The target was a bacterial HTH iclR-type domain-containing protein.

Target sequence: MSNLFTKDEEFKNTAPIIGFEILQLIRNSEDKRVSIFEVAKVLRKKSNTSARGVYYGMIFLFSLGIVDFNEPYVVVANEDQ

Starting antibody Fv, with heavy (H:) and light (L:) chains each numbered sequentially: VH: QVQLQESGPGLVKPSETLSLTCTVSGFSLSSDLIHWVRQAPGKGLEWLGVILRTGAALYNTPFTSRLTISVDTSKNQFSLKLSSVTAADTAVYYCAREDVNFSTHWGQGTLVTVSS VL: EIVLTQSPDFQSVTPKEKVTITCRASQSVGSSLHWYQQKPDQSPKLLIKHASTLLSGIPSRFSGSGSGTDFTLTINSLEAEDAATYYCQQNYTAFPTFGQGTKLEIK

Here is the predicted structure of the unmutated complex.
Amino acid sequence: MSNLFTKDEEFKNTAPIIGFEILQLIRNSEDKRVSIFEVAKVLRKKSNTSARGVYYGMIFLFSLGIVDFNEPYVVVANEDQ
Amino acid sequence: QVQLQESGPGLVKPSETLSLTCTVSGFSLSSDLIHWVRQAPGKGLEWLGVILRTGAALYNTPFTSRLTISVDTSKNQFSLKLSSVTAADTAVYYCAREDVNFSTHWGQGTLVTVSS
Amino acid sequence: EIVLTQSPDFQSVTPKEKVTITCRASQSVGSSLHWYQQKPDQSPKLLIKHASTLLSGIPSRFSGSGSGTDFTLTINSLEAEDAATYYCQQNYTAFPTFGQGTKLEIK
Repeated sequence: MSNLFTKDEEFKNTAPIIGFEILQLIRNSEDKRVSIFEVAKVLRKKSNTSARGVYYGMIFLFSLGIVDFNEPYVVVANEDQ
Repeated sequence: QVQLQESGPGLVKPSETLSLTCTVSGFSLSSDLIHWVRQAPGKGLEWLGVILRTGAALYNTPFTSRLTISVDTSKNQFSLKLSSVTAADTAVYYCAREDVNFSTHWGQGTLVTVSS
Repeated sequence: EIVLTQSPDFQSVTPKEKVTITCRASQSVGSSLHWYQQKPDQSPKLLIKHASTLLSGIPSRFSGSGSGTDFTLTINSLEAEDAATYYCQQNYTAFPTFGQGTKLEIK
């Protein structure tokens, strides 16, 4: 942990993990949607994930077409959405 | 109906690479997860990793150096490769689909024996 | 890693009796705890999702309860067909884990 090169490289290296964490949070929610603020709150409490970490995890999911934004909510992307 | 079937050789020699394929029918959403889980004879379930149809994958920590999970979307096939196998890798290997509502569908499993 | 510890490891049970299986998580998993049944030579079958939601087609004698770290699977009137191994599983994190399993046999 302490021998990582930079904070930006550390977040990039963990972006898939954080992305999957966000995805599981959405999939485990009742409405299959979670506000971006709740994502940040939960992930900080669950794994001490920073706002920057949440941002990179979200970019990972969004760039793969796995989620959409219905501001302020993050939802699982599908054909009929 | 979603159906999954694992296939591959039943016997693999130590130090070689174990290769399995999971063929999935009825797969409909890019957000569905395909998991690989194994079970050594008489033992419990061990999660190996997960993949999305996009190819994005996550591996259980002990396997990150030896395990590769991949997808061929044109064939709806998901592959598992586990390198440098030992007798400890002898197990029934399952693929399982998880949908957004956490409903899971499992293949029948395939026994892989690592033996000289 | 979230470790799930089931109790008991093994139980021999008389038909029609109530069976209780517990699962304890090493840290809170909220309600993201699921129960599977596995009969000999079969793949696992999901019984209960999110601690207490029964899957379609699962007999009502099965129920689940709990949240956080302590969870219970209950079979209110055991049938012979319920002889199996039961696993709890969490997906609270991106790295799911299973309990070690509880084997039920019929006396």

Every structure and effect on binding described here was computed rather than measured.

Relative to the starting design, which was the first reference, replacing H:Leu58 with Met and L:His50 with Lys made the predicted interaction neither stronger nor weaker. In CDR-H2, methionine covered target Ile17 and Phe20 as leucine had. In CDR-L2, lysine hydrogen-bonded to the backbone of target Asn28, the residue histidine had already engaged. Both positions kept their partners, which may explain the tie, and neither replacement was retained.

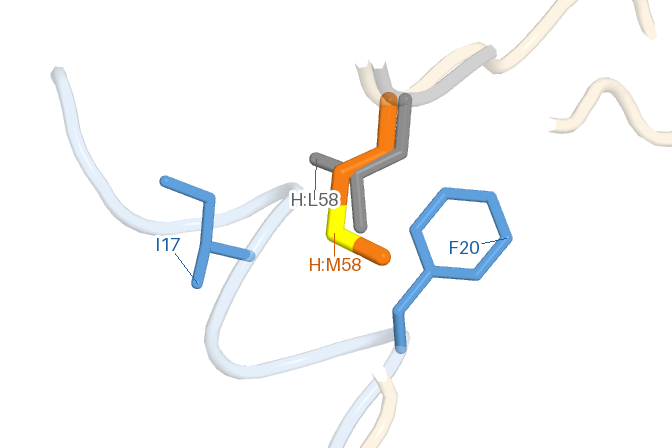
H:Leu58 to Met beside target Ile17 and Phe20, with the old side chain gray, the new one orange and target residues blue. Each close-up shows one of several predicted models, with close polar atoms joined by dashes; the description keeps to bonds found in a majority of the models.

The prediction for H:Ser30 to Lys gave its effect on binding as favorable. This CDR-H1 serine had only grazed target Gly65, whereas lysine lay against target Ile66. The long hydrocarbon stem of lysine probably reached a nonpolar surface that serine could not. This variant became the reference.

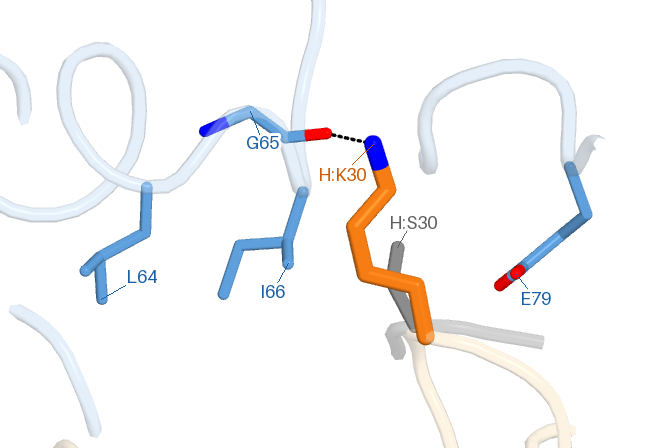
H:Ser30 to Lys, with target Leu64, Gly65, Ile66 and Glu79.

Within CDR-H1, the replacements H:Leu29 to Tyr and H:Lys30 to Thr decreased the predicted affinity. Tyrosine rested against target Glu79 just as leucine had. Threonine gave up the contact with target Ile66, and its backbone hydrogen-bonded to Glu79 instead. The lost nonpolar contact was a plausible cause, although the two effects could not be separated. The reference stood.

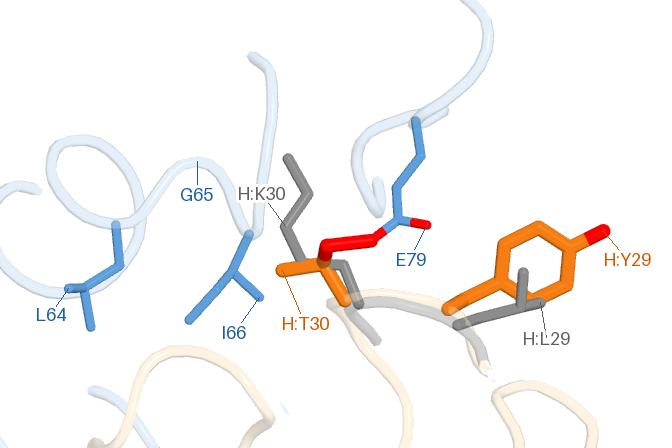
H:Leu29 to Tyr and H:Lys30 to Thr, near target Ile66 and Glu79.

Compared with the reference, H:Phe27 to Ser with H:Leu29 to His left modelled binding about the same. Serine lost the contact that phenylalanine had made with target Gln81, while histidine stayed against target Glu79. The aromatic contact with the end of the target chain therefore seemed to be worth little. The pair was not carried forward.

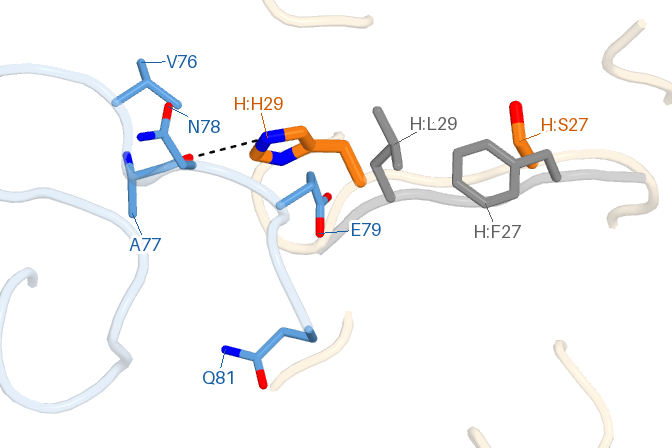
H:Phe27 to Ser and H:Leu29 to His, near target Val76, Glu79 and Gln81.

For H:Lys30 to Gln, the computed effect on binding was unfavorable. Glutamine left target Ile66 and settled against target Glu79, to which its backbone also hydrogen-bonded. This single replacement echoed the threonine variant and suggested that, in this setting, contact with Glu79 did not make up for what lysine offered. Lysine stayed.

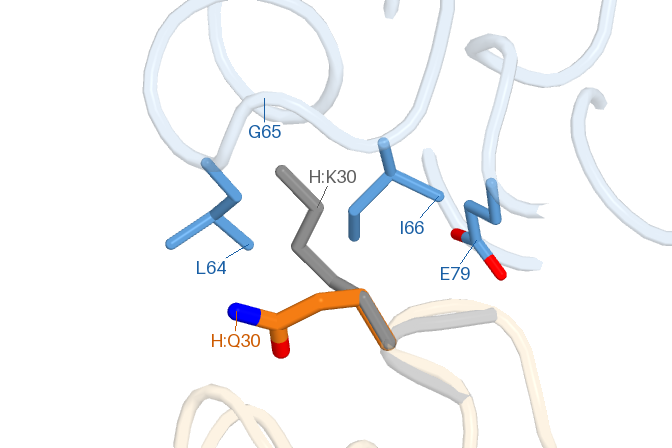
H:Lys30 to Gln, with target Leu64, Gly65, Ile66 and Glu79.

In the light chain, L:Ser32 to Tyr together with L:Thr93 to Ser increased the predicted affinity. The CDR-L1 serine had hydrogen-bonded to target Asn28; tyrosine both lay against that residue and bonded to its backbone. In CDR-L3, a loosely placed threonine gave way to a serine that hydrogen-bonded to target Glu21. Either gain may have mattered, and the improvement came although L:His50 and the L:Asn91 side chain lost their bonds to Asn28 and H:Lys30 left target Ile66. Both replacements entered the reference.

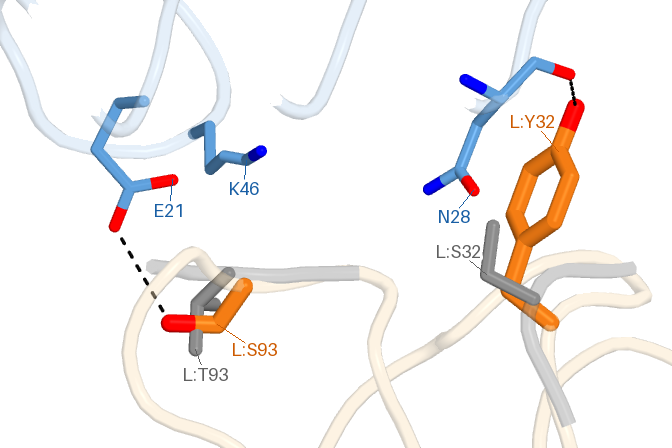
L:Ser32 to Tyr and L:Thr93 to Ser, with target Glu21, Asn28 and Lys46.

Against this new reference, H:Val100 to Thr with L:Ser93 to Asn neither strengthened nor weakened the modelled interaction. In CDR-H3, valine's packing against target Lys32 was exchanged for a hydrogen bond from the threonine backbone. Asparagine lost serine's bond to target Glu21. The changes may have offset each other, or each may have mattered little. Neither was kept.

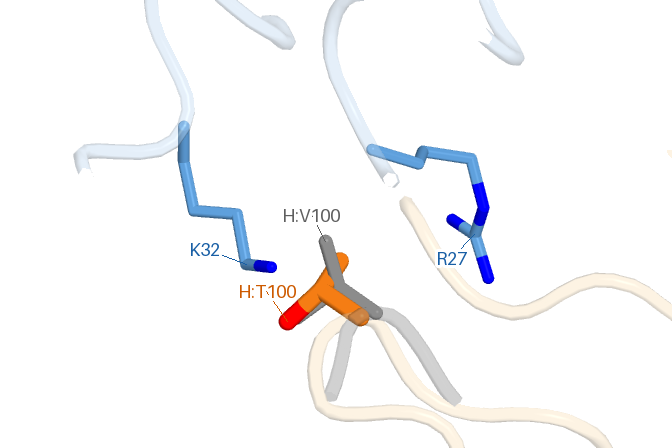
H:Val100 to Thr, with target Arg27 and Lys32.

The predicted effect of H:Ala56 to Leu with H:Leu58 to Tyr was strongly unfavorable. Alanine had touched target Phe20 and Phe60, whereas leucine met Phe60 and Leu64. Tyrosine kept target Ile17 and Phe20 and added packing and a hydrogen bond at target Pro16. Nearby, however, H:Leu52 came away from target Phe20 and Leu23. The added bulk probably disturbed the seating of CDR-H2, and the variant was dropped.

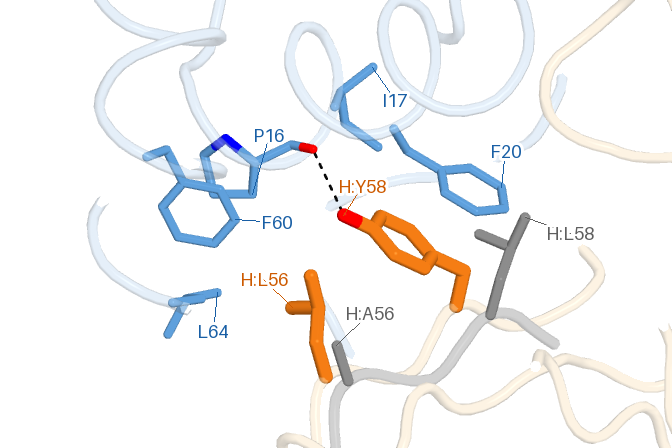
H:Ala56 to Leu and H:Leu58 to Tyr, with target Pro16, Ile17, Phe20, Phe60 and Leu64.

Changing H:Leu52 to Phe and L:Tyr32 back to Ser greatly decreased the expected affinity. Phenylalanine met target Phe20, Leu23 and Ile66, as leucine had, while serine hydrogen-bonded to target Asn28 without tyrosine's packing. The backbones of H:Glu98 and H:Asp99 also lost their bonds to target Arg27. A poorly fitting ring, the missing tyrosine or both could have been responsible. The reference was unchanged.

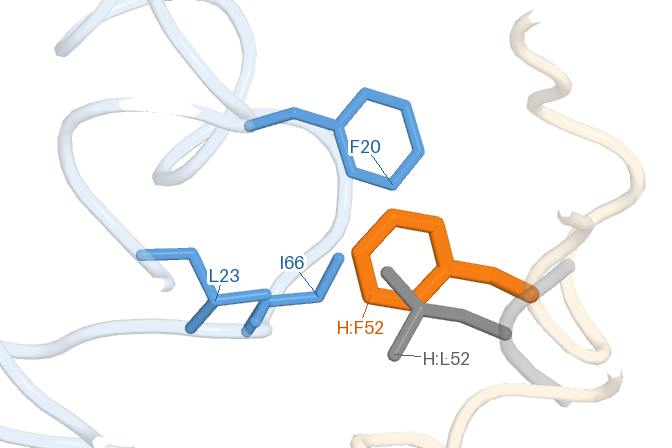
H:Leu52 to Phe, with target Phe20, Leu23 and Ile66.

Relative to the reference, H:Leu52 to Trp alone made the predicted interaction much weaker. Tryptophan kept target Ile66 but traded Phe20 and Leu23 for Phe60, and the antibody shifted on the target. H:Ala56 and H:Leu58 both lost target Phe20, and the H:Glu98 backbone lost target Arg27. The indole was apparently too large for a site that accommodated leucine, which was retained.

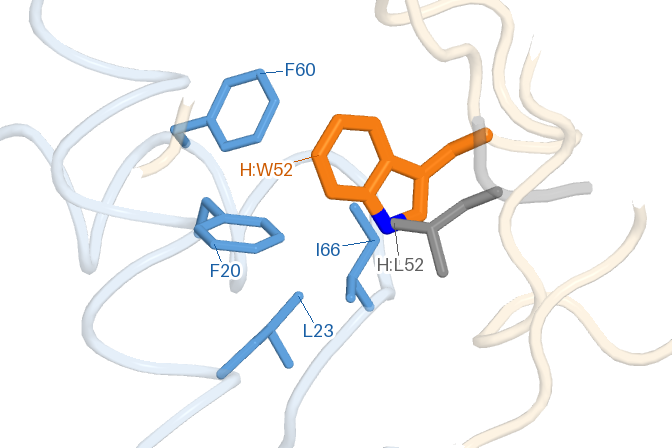
H:Leu52 to Trp, with target Phe20, Leu23, Phe60 and Ile66.

For H:Glu98 to Asp with L:Asn91 to Ala, the computed effect on binding was essentially null. The shorter acid preserved the salt bridge and backbone hydrogen bond to target Arg27. L:Asn91 had bonded to target Gln24 and Asn28 through its backbone, which alanine could do equally well. These preserved interactions probably explained the tolerance, despite some losses elsewhere. The pair was not adopted.

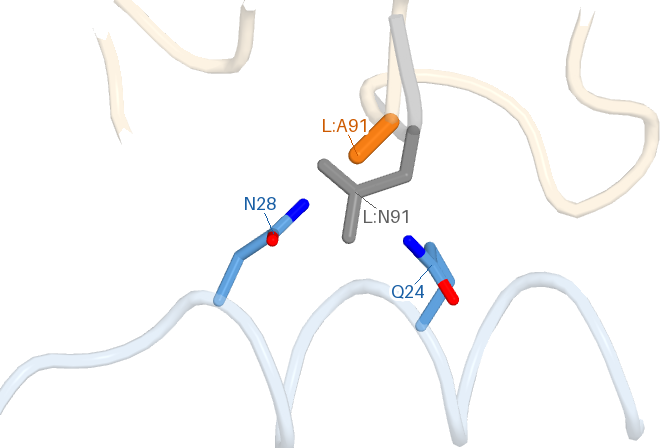
L:Asn91 to Ala, with target Gln24 and Asn28.

Within CDR-H2, the replacement H:Thr54 to Phe sharply decreased the predicted affinity. Threonine had only brushed target Leu64 and Ile66, and phenylalanine found no stable contact at all. H:Leu52 lost target Leu23, H:Ala56 lost target Phe20, and L:Tyr32 lost its bond to target Asn28. The ring may have unsettled the loop, but the contacts did not fully explain so large a penalty. Threonine stayed.

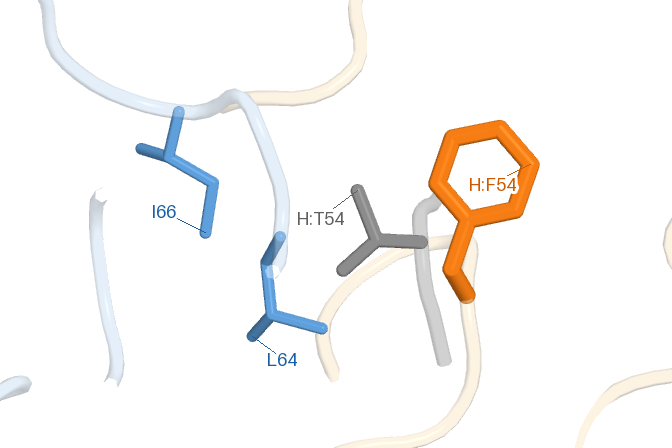
H:Thr54 to Phe, with target Leu64 and Ile66.

Compared with the reference, H:Ala56 to Ser with H:Asp99 to Gly made modelled binding far weaker. Serine kept target Phe60 but lost Phe20, while glycine preserved the backbone bond to target Arg27. A hydroxyl may have suited the aromatic patch poorly, and glycine may have loosened CDR-H3, but neither replacement was tested alone. Both were discarded.

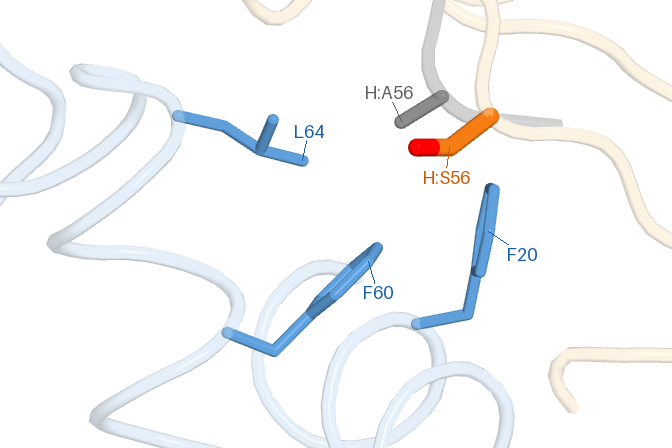
H:Ala56 to Ser, with target Phe20, Phe60 and Leu64.

The prediction for H:Leu33 to Tyr with L:Phe95 to Arg showed a favorable effect on binding. In CDR-H1, tyrosine kept leucine's contact with target Arg27, reached target Leu23 and hydrogen-bonded to target Gln24. In CDR-L3, arginine gave up phenylalanine's packing against target Ile17 and only skimmed that residue and Glu21. H:Val100 also gained contact with Arg27 and a backbone bond to target Lys32. The contacts made tyrosine a plausible contributor, but its share was not isolated. The pair joined the reference.

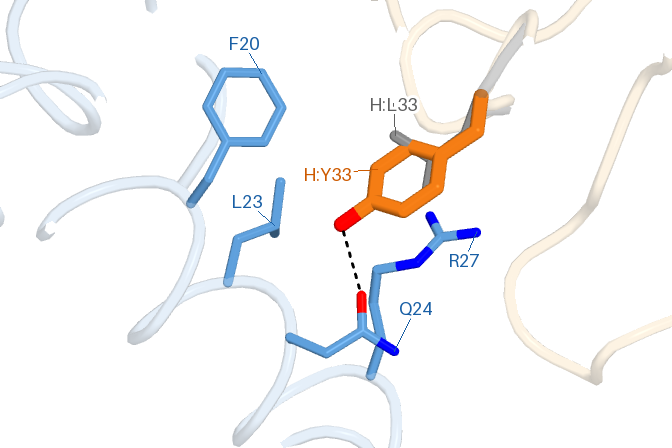
H:Leu33 to Tyr, with target Phe20, Leu23, Gln24 and Arg27.

In the heavy chain, H:Ser31 to Tyr with H:Leu52 to Trp greatly reduced the expected affinity. Serine had hydrogen-bonded to target Arg27 and Glu79, and leucine had rested on target Phe20 and Ile66. The variant could not be placed reliably on the target, so its contacts were unknown. The result agreed with the earlier tryptophan variant and said little about tyrosine itself. Neither was kept.

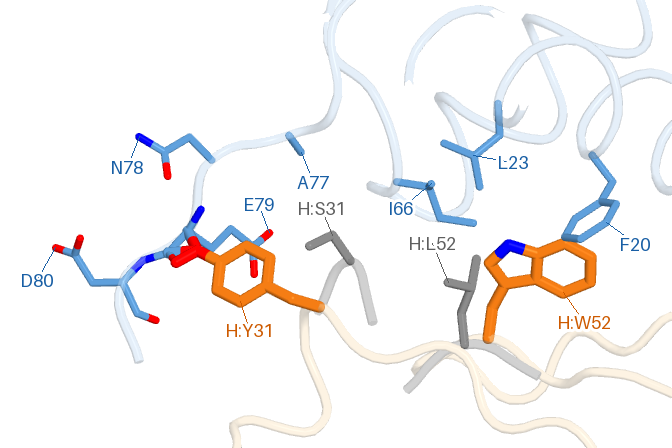
H:Ser31 to Tyr and H:Leu52 to Trp, near target Phe20, Leu23, Ile66 and Glu79.

Relative to the reference, H:Val50 to Trp with H:Arg53 to Leu made the predicted interaction much weaker. Tryptophan touched target Phe20 as valine had, but neighboring H:Leu52 lost its own contact with that ring, which suggested crowding in CDR-H2. H:Arg53 had made only a glancing contact with target Gln81, and leucine held no lasting one. The variant was set aside.

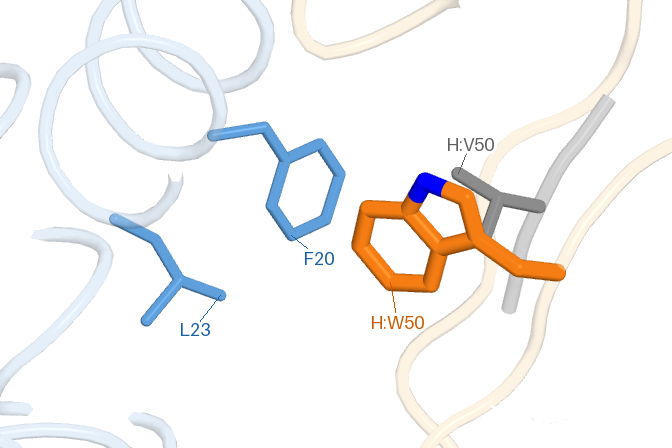
H:Val50 to Trp, with target Phe20 and Leu23.

The best design carried H:Ser30 to Lys, H:Leu33 to Tyr, L:Ser32 to Tyr, L:Thr93 to Ser and L:Phe95 to Arg. It was predicted to bind far better than the starting design, and its interface was modelled with confidence.

Final sequence: VH: QVQLQESGPGLVKPSETLSLTCTVSGFSLKSDYIHWVRQAPGKGLEWLGVILRTGAALYNTPFTSRLTISVDTSKNQFSLKLSSVTAADTAVYYCAREDVNFSTHWGQGTLVTVSS VL: EIVLTQSPDFQSVTPKEKVTITCRASQSVGSYLHWYQQKPDQSPKLLIKHASTLLSGIPSRFSGSGSGTDFTLTINSLEAEDAATYYCQQNYSARPTFGQGTKLEIK

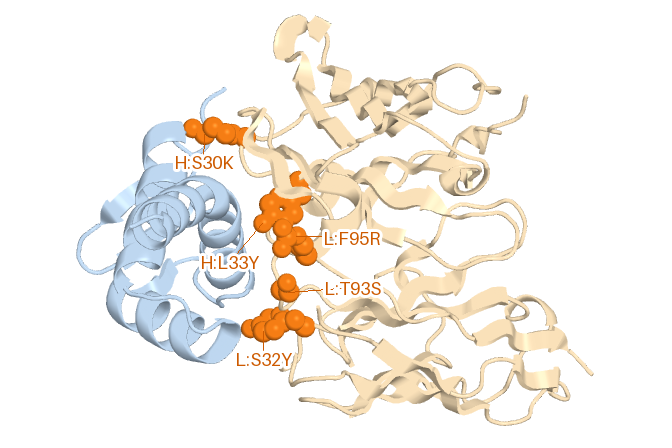
The whole final complex, with the target pale blue, the binder pale orange and side chains that differ from the start as orange spheres.

Overall, the predictions favored modest nonpolar side chains over the target's hydrophobic patch of Ile17, Phe20, Phe60 and Ile66. H:Val50, H:Leu52, H:Ala56 and H:Leu58 shared target Phe20, and methionine was tolerated at H:58. Every variant that introduced an aromatic residue into CDR-H2 fared far worse, with single replacements establishing the penalty at H:52 and H:54.

Around target Gln24, Arg27 and Asn28, the predictions favored side chains able both to pack and to hydrogen-bond, namely H:Tyr33 and L:Tyr32, though each arrived with a partner replacement. Arg27 was also held by an acid at H:98, either Glu or Asp, and by the backbones of H:Ser31 and H:Asp99. CDR-L3 engaged target Glu21, Gln24, Asn28 and Lys46 largely through its backbone, and lysine was the preferred residue among those tried at H:30.

The predictions argued most clearly against added bulk in CDR-H2. On the weaker evidence of paired replacements, they also discouraged a larger or polar residue at H:56 and glycine at H:99.